# Fitting a nanobody to a histidine phosphatase family protein

Let's begin with the surface our binder covered: a patch of beta strands, bordered by a helix and loops, with aromatic and other nonpolar side chains lying beside a few charges. It belonged to a histidine phosphatase family protein from Bacillales, and the binder was a 114-residue nanobody. Every structure and binding effect I'll describe was computed, not measured.

The target sequence: MDIWLIRHGETDWNVSGRVQGWTDIPLNQTGRTQAQKLASYLEGIPFRQIYASDLSRALNTARAIAEKTGTPISTTRRLREQYFGQAEGLLREEKERRFPNGIPGAETPHDVEQRISQFLTDLVATPVQGRVILATHGGVVRAALRWLGQQNEPIDNTSITCLKYEGGAFRITAINATPHLLTPASLPTVSRMDISQHG

The starting nanobody: QVQLVESGGGLVQAEGSLRLSCLVSGDIFGFFEMGWYRQAPGKQREFVARIFFDGITLYADSVRGRFTISKDNSKKTLYLQMGSLQPEDTAVYYCRLVSGGEYWGQGTQVTVSS

This is the structural model for those sequences.
């Protein structure tokens, strides 16, 4: 089974650096454009199912994909971002000042790791061959990677992180891929320019 | 530093065949995808074929059934086998690799005469 984790498109609170958690902040215009580029990139790839966080920023990213691929969506709260409770809406710096020792009633990063690891375990318990999408949030993707022993810093909006389950184990096969955001196919013939990255 | 070098282009008669190669050199720790794109004079660059890290392949409708993408990881080479070539396939063909960013080759000219 192949599992493609996708972080939702950009929101205004991503731009301003505000903690979102379970607060239902919608995609901004950039985020909608990112979602459309992702959906066009995925067109023609066979997916069996999209599982989406029920928060609108993730669900609407999933809907763009479903429109292009014809893949069904199932929503779940288990794919929601980390719950930040009272810190939701604060700038990240304000959260750190107000809650240096943790946020009462919120989830910890470990709680998110337990939640996503159990979701992935339940998912692969079904005798299904093929490829699924998890439309989710940056904290959840990072938690899945931590569970598999990978400390990883950047998970960009609409990035693709791939896991493979085979032989009774998960393996990370790609992290933070954004091929749909790099160089458009309509660019002029000179495309070796300065946007290349080192491996 | 990663570099992509295409080869195998040239002049061929309609209904003929060519095989393009793309040699990857430099340090690369893995890739998400590799692919072929083409650009005819006065036209936008268009997708031709791509292959993902897991071996899944996708083709543009205009080439499906005529072109085959493949890779040889031991030779660090991407291939495009092009069959049943038509004048409309005349273009500069570019190799692309996606890893943490993207890399492009310089292109190789394919000219199909009628």
């Amino acid at each position: 089974m192949d599992i493609w984790l996708i972080r939702h498109g950009e929101t205004d609170w991503n731009v301003s650096g505000r903690v979102q958690g379970w607060t239902d902040i919608p995609l901004n215009q950039t985020g909608r454009t990112q979602a459309q580029k992702l959906a066009s990139y995925l067109e023609g790839i066979p997916f069996r199912q999209i599982y989406a966080s029920d928060l609108s920023r993730a669900l609407n990213t999933a809907r763009a994909i479903a429109e292009k691929t014809g893949t069904p969506i199932s929503t779940t709260r288990r794919l929601r971002e980390q719950y930040f409770g009272q810190a939701e809406g604060l700038l990240r710096e304000e959260k750190e000042r107000r809650f240096p020792n943790g946020i009462p009633g919120a989830e910890t990063p470990h709680d998110v790791e337990q939640r996503i690891s159990q979701f992935l375990t339940d998912l692969v318990a079904t005798p299904v061959q093929g490829r699924v999408i998890l439309a989710t949030h940056g904290g959840v993707v990072r938690a899945a990677l931590r569970w598999l022993g990978q400390q990883n810093e950047p998970i960009d909006n609409t990035s693709i992180t791939c896991l493979k389950y085979e032989g009774g184990a998960f393996r990370i096969t790609a992290i933070n891929a954004t091929p749909h955001l790099l160089t458009p196919a309509s660019l002029p013939t000179v495309s070796r320019m300065d946007i290349s990255q080192h491996g | 530093q990663v570099q992509l070098v295409e080869s195998g282009g040239g002049l061929v008669q309609a209904e003929g065949s060519l095989r393009l190669s793309c040699l990857v050199s430099g340090d690369i720790f893995g890739f998400f995808e590799m692919g072929w794109y083409r650009q005819a004079p006065g036209k936008q660059r268009e997708f031709v074929a791509r292959i993902f890290f897991d071996g899944i392949t996708l083709y543009a409708d205009s080439v499906r059934g005529r072109f085959t993408i493949s890779k040889d990881n031991s030779k660090k080479t991407l291939y495009l086998q092009m069959g049943s070539l038509q004048p409309e396939d005349t273009a500069v063909y570019y190799c692309r690799l996606v890893s943490g960013g993207e890399y492009w080759g310089q292109g190789t000219q394919v000219t199909v005469s009628s």

Numbering runs sequentially along each chain, without an antibody scheme. At the start, the binder's F32, in CDR1, lay against target W4, Y41, I160 and their neighbours. In CDR2, binder F52 shared target W4 and Y41, and binder D54 formed a salt bridge with target R131. CDR3 rested on the target loop carrying P179 and L182. Each step applied mutations to the best design so far and was judged against it.

## Step 1: F52->E, G100->D, G101->R

With F52->E, G100->D and G101->R, the binder was expected to bind less tightly, and it was dropped. Binder F52 had covered target W4, Y41 and I45, while the CDR3 glycines contributed little contact. The variant couldn't be placed reliably, but a carboxylate would plausibly be costly to bury among those nonpolar groups.

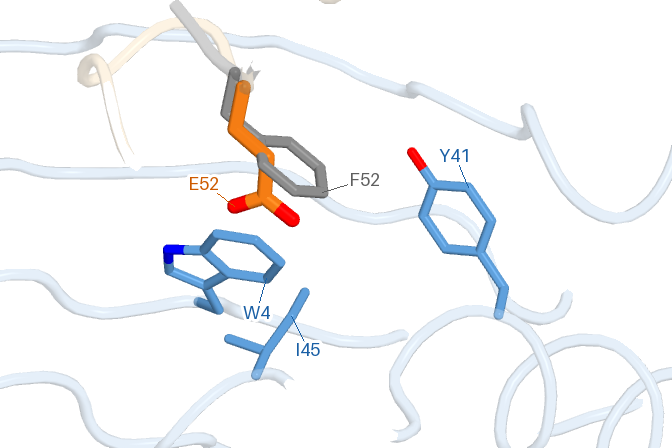
F52->E laid onto the earlier pose, with the old side chain gray, the new one orange, and target W4, Y41 and I45 blue. Each close-up shows one of several predicted models, with close polar atoms joined by dashes; the description keeps to bonds found in a majority of the models.

## Step 2: I56->Q, G101->I

If I had to sum up the prediction for I56->Q and G101->I in a word, it'd be worse. Binder I56, in CDR2, had leaned on target R131, and binder G101 had grazed target L182. Glutamine may have been a poorer partner for arginine's hydrocarbon stem, though the new pose was too uncertain to tell.

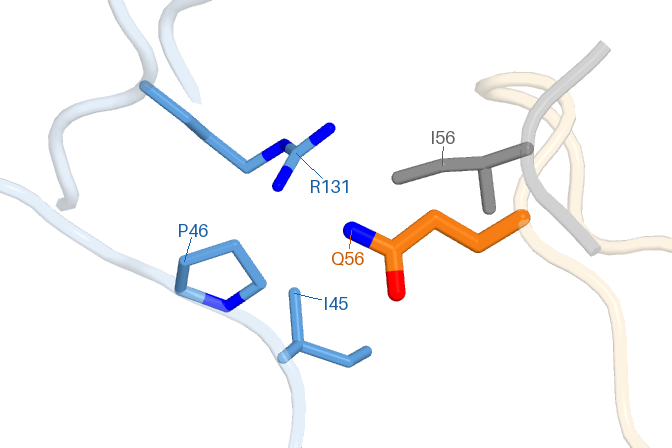
I56->Q beside target I45, P46 and R131.

## Step 3: F29->Y, F52->L, I56->Y

F29->Y, F52->L and I56->Y were evaluated together, and the computed call was unfavorable. Binder F29 had lacked a steady partner, so my suspicion fell on CDR2, which lost a ring beside target W4 and Y41 and gained bulk beside target R131. No dependable pose emerged to check that.

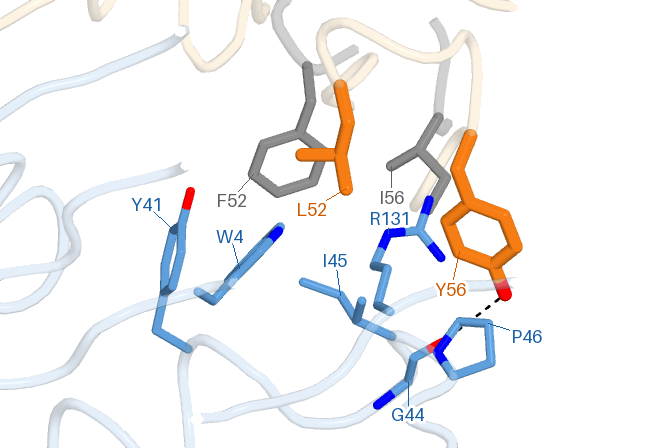
I56->Y and F52->L near target W4, Y41, I45 and R131.

## Step 4: R50->F, G101->T, E102->I

With R50->F, G101->T and E102->I, the predicted affinity fell. Binder R50, in CDR2, had hydrogen-bonded to the backbone of target Y41, which a phenylalanine side chain cannot do. The other mutations altered residues next to target L182, and with the new contacts unresolved, I couldn't separate their effects.

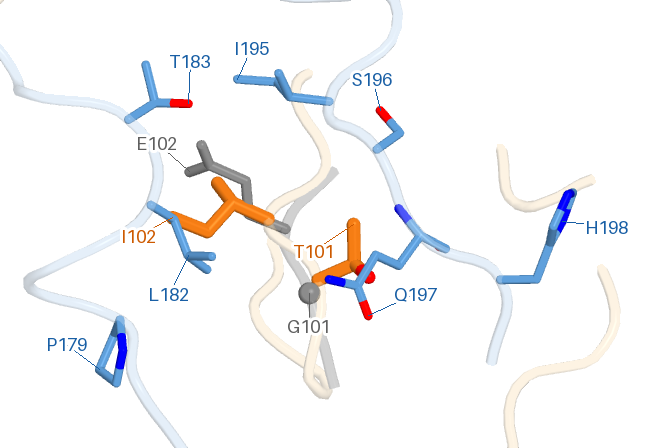
E102->I and G101->T laid onto the earlier pose, near target P179, L182 and T183.

## Step 5: F32->L, R50->Y, I56->V

The variant with F32->L, R50->Y and I56->V was predicted to bind the target worse. Binder F32 had spanned a broad patch, from target W4 and Y41 to A174 and P179. Here it shrank, as did binder I56, while the hydrogen-bonding arginine was replaced. Without a trustworthy pose, no single mutation could take the blame.

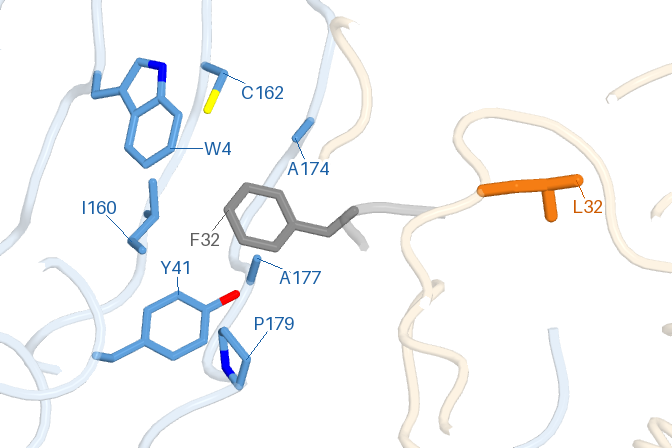
F32->L laid onto the earlier pose, among target W4, Y41, I160 and P179.

## Step 6: I56->A, G101->S

The binder bearing I56->A and G101->S was modelled to stick less well than the best design so far. Its placement was uncertain. Alanine may have been too short to reach target R131 as isoleucine had, and serine may have restricted the binder's loop near target L182.

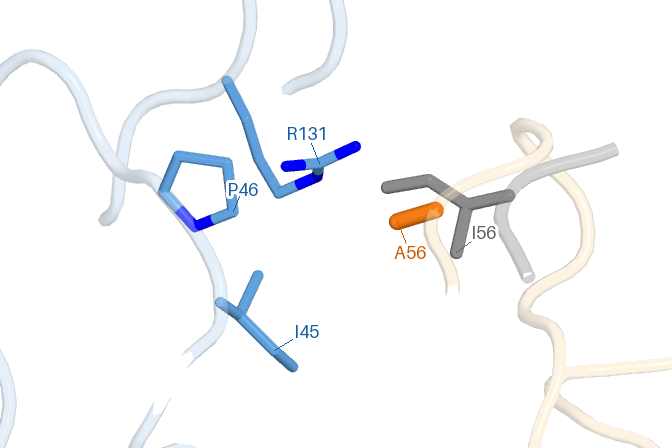
I56->A beside target I45, P46 and R131.

## Step 7: R50->L, L58->V, Y103->S

With R50->L, L58->V and Y103->S, weaker binding was expected. Binder L58 had rested on target G44 and I45, whereas binder Y103 had no regular contact. The new interface couldn't be read, but leucine could not have supplied the arginine's hydrogen bond to target Y41, which was one possible cost.

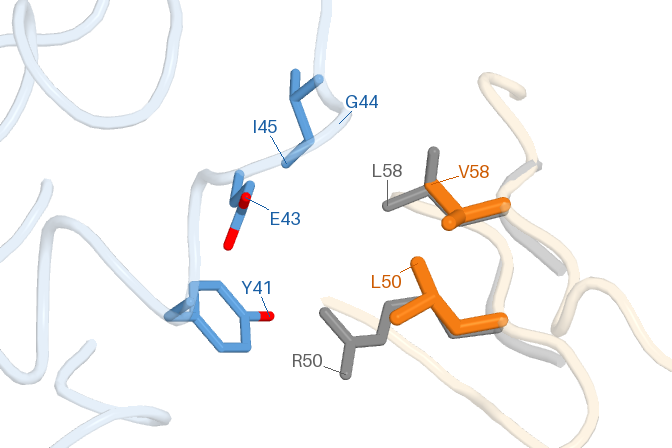
L58->V and R50->L near target Y41, E43, G44 and I45.

## Step 8: F52->L, G101->N

In a word, the forecast for F52->L and G101->N was worse, so the starting nanobody remained the best design so far. Again there was no reliable pose. Leucine kept binder position 52 nonpolar, which suggested that target W4 and Y41 preferred a broad aromatic face, although the asparagine could also have been responsible.

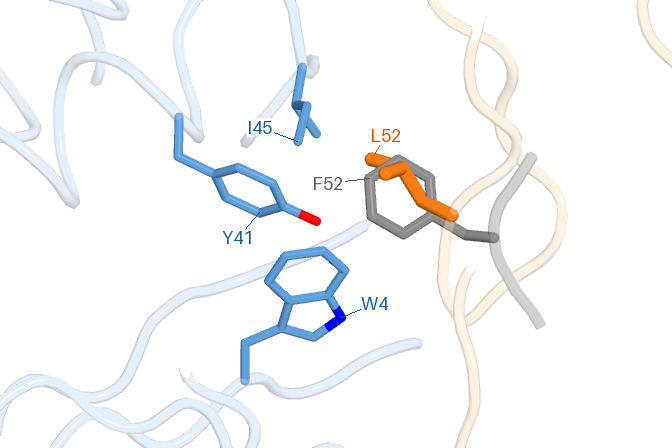
F52->L against target W4, Y41 and I45.

## Step 9: F53->H, S99->T, G100->Q

For F53->H, S99->T and G100->Q, the computed call was favorable, and all three were carried forward. Binder F53, in CDR2, had touched target C162 and T173, and histidine kept only C162. In CDR3, previously idle positions made light contact, binder T99 with target A177 and binder Q100 with target E153 and I175. That added reach may have helped, but the pose also moved, and such faint contacts explained little.

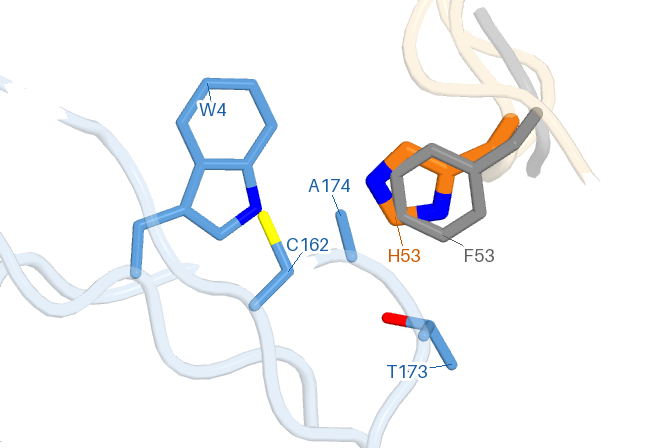
F53->H near target W4, C162, T173 and A174.

## Step 10: F32->L, Q100->S, G101->R

With F32->L, Q100->S and G101->R, the predicted affinity rose sharply, giving a new best design so far. Binder L32 held on to target W4, Y41, I160, A177 and P179 but let go of C162. Binder S100 traded glutamine's glancing contacts for packing against target N176, and binder R101 had no steady partner.

As the pose shifted, binder F31 gained a backbone-to-backbone hydrogen bond with target T173. Perhaps smaller side chains let CDR1 settle against that strand. Notice that F32->L and G101->R had each appeared in a losing combination, so the surrounding sequence seemed to matter.

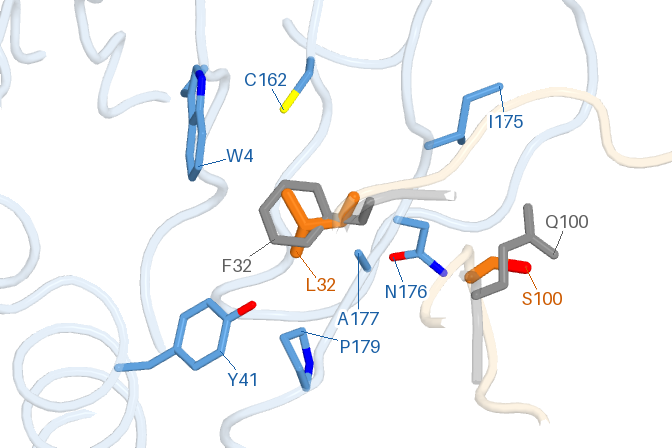
F32->L and Q100->S among target W4, Y41, N176, A177 and P179.

## Step 11: F31->Y, L58->V

The variant with F31->Y and L58->V was predicted to bind about as well, and it wasn't kept. Binder position 31 still bonded to target T173 through its backbone, which an added side-chain hydroxyl needn't disturb. Binder L58, by then resting on target M193, became a valine that only brushed target I45. The pose moved and binder F29 left target I175, with no evident net cost.

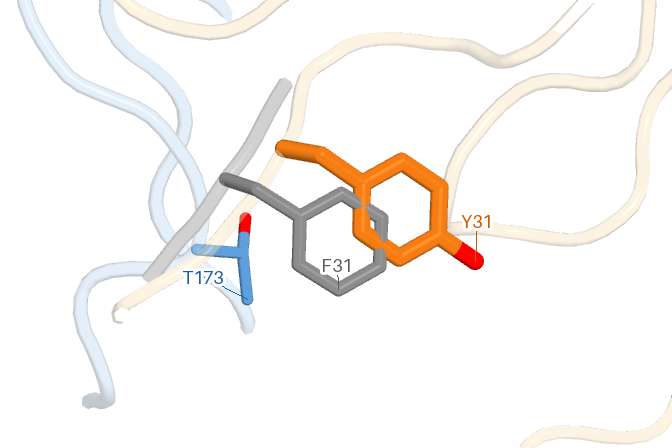
F31->Y beside target T173.

## Step 12: I51->L, L58->T, R96->P

The binder bearing I51->L, L58->T and R96->P was modelled to stick far worse than the best design so far, and it was discarded. Binder position 51 had no steady contact either way, and T58 grazed target I45 much as valine had. Binder P96, at the base of CDR3, lost arginine's light touch on target P179 and L182.

In the altered pose, binder L32 picked up target A174, but the backbone bond from binder F31 to target T173 disappeared. Proline constrains a backbone, so it may have distorted the loops, though it was never tested alone.

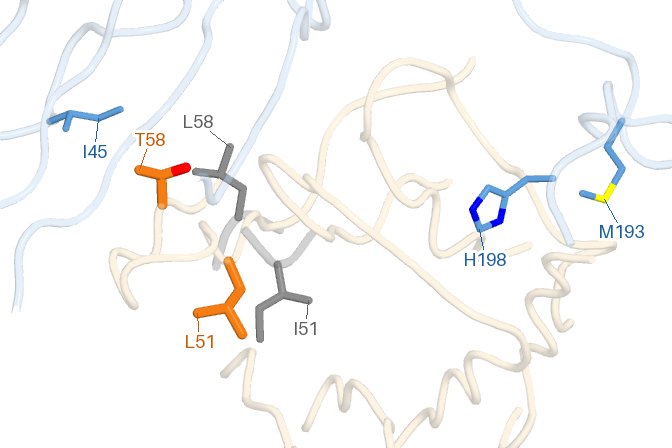
L58->T and I51->L with target I45, M193 and H198.

## Step 13: G30->Y, F31->Y

With G30->Y and F31->Y, the binder was expected to bind more tightly, and both mutations were kept. Binder G30 had scarcely reached target T173. Tyrosine there lay along target I172 through I175 and hydrogen-bonded to Q150, putting both ring and hydroxyl to use. Binder Y31 preserved the backbone bond to target T173.

The pose adjusted, with binder F29 leaving target I172 and I175 and framework R45 meeting target L187. Since F31->Y had been part of a neutral step, Y30 looked the likelier contributor, but no variant isolated it.

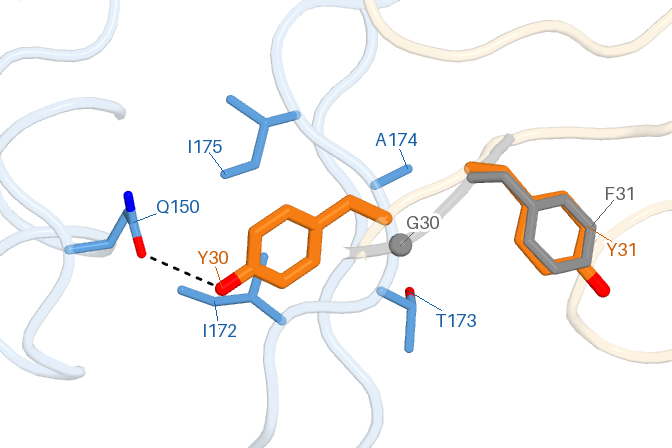
G30->Y and F31->Y beside target Q150 and I172 through I175.

## Step 14: H53->R, T99->E, S100->T

My one word for the prediction on H53->R, T99->E and S100->T would be worse, and none was retained. Binder H53 had been touching target C162 and hydrogen-bonding to T173. Arginine bonded to that threonine's backbone, but lost C162 and brought positive charge close to target R171. Binder E99 only skimmed target A177, while binder T100 bonded to the backbone of target I175. Repulsion may have outweighed the new bonds.

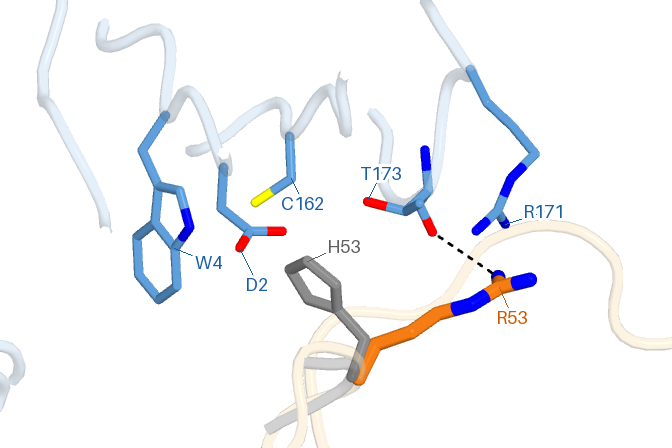
H53->R near target C162, R171 and T173.

## Step 15: H53->Y, D54->N

When H53->Y and D54->N were evaluated, the computed call was neutral, so the best design so far stood. Binder Y53 hydrogen-bonded to target D2 and W4 in place of T173. Binder N54 replaced a like-charge encounter with target D2 by a hydrogen bond, but surrendered the salt bridge to target R131. Elsewhere, binder R96 bonded to the backbone of target P179, and binder I56 left target P46. Gains and losses apparently cancelled.

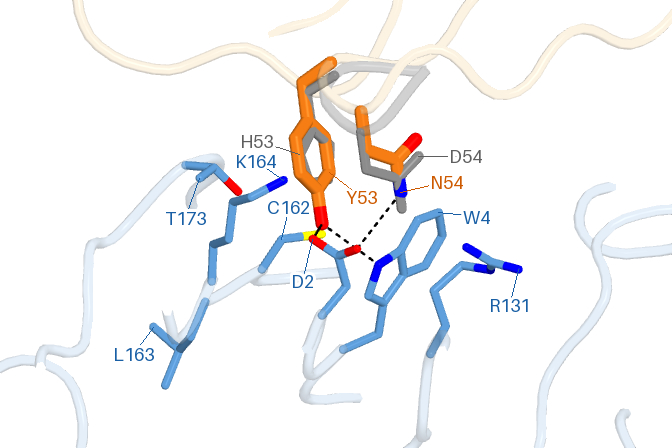
H53->Y and D54->N among target D2, W4, R131, C162 and T173.

## Step 16: Y31->F, V98->F, E102->D

With Y31->F, V98->F and E102->D, the predicted affinity fell steeply, and the variant was set aside. Binder positions 31 and 102 kept their partners. Binder V98 had rested on target P179, and phenylalanine reached A177, T178 and L182 as well.

Yet the pose shifted. Although binder R96 gained a bond to the backbone of target P179, binder Y30 lost target A174 and binder S100 lost target N176. The larger ring may have levered the binder out of position, but the contacts hardly explained so large a drop.

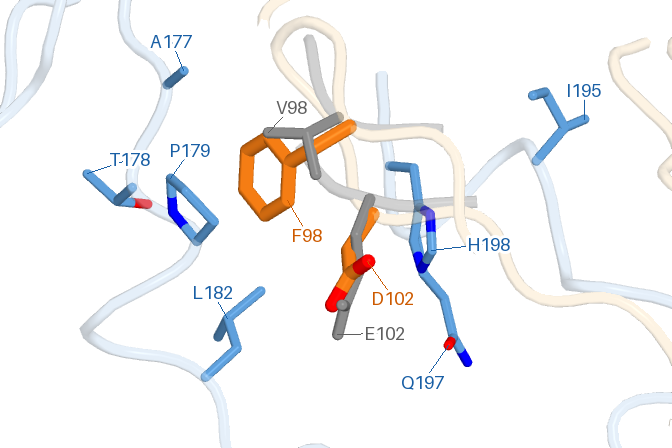
V98->F and E102->D near target A177, T178, P179 and L182.

## What this target wants from a binder

The best design overall came from step 13 and was predicted to bind far better than the start, with a confidently modelled interface. It carried G30->Y, F31->Y, F32->L, F53->H, S99->T, G100->S and G101->R.

Its sequence: QVQLVESGGGLVQAEGSLRLSCLVSGDIFYYLEMGWYRQAPGKQREFVARIFHDGITLYADSVRGRFTISKDNSKKTLYLQMGSLQPEDTAVYYCRLVTSREYWGQGTQVTVSS

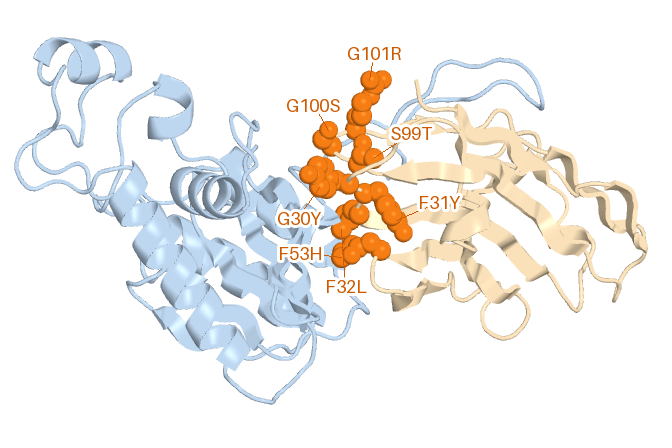
The final complex, with the target pale blue, the binder pale orange and side chains that differ from the start as orange spheres.

Mutations always came in groups, so take these lessons as inferences. The predictions favored nonpolar cover for target W4 and Y41, supplied by binder L32 and aromatic F52, with binder E33 hydrogen-bonding to that tyrosine. Along the target strand around T173, they favored a tyrosine at binder position 30, a backbone hydrogen bond from position 31, and a polar ring such as histidine at 53. Compact V98 and S100 in CDR3 suited the target loop from N176 to P179, while framework R45, V92 and Y94 met the target stretch from L187 to M193.

As for what to avoid, every combination that replaced binder R50, F52 or I56 fared worse, although all were tried on the starting design. The predictions also went against combinations that put arginine at binder position 53, near target R171, and most strongly against those with proline at binder position 96 or a bulky ring at 98.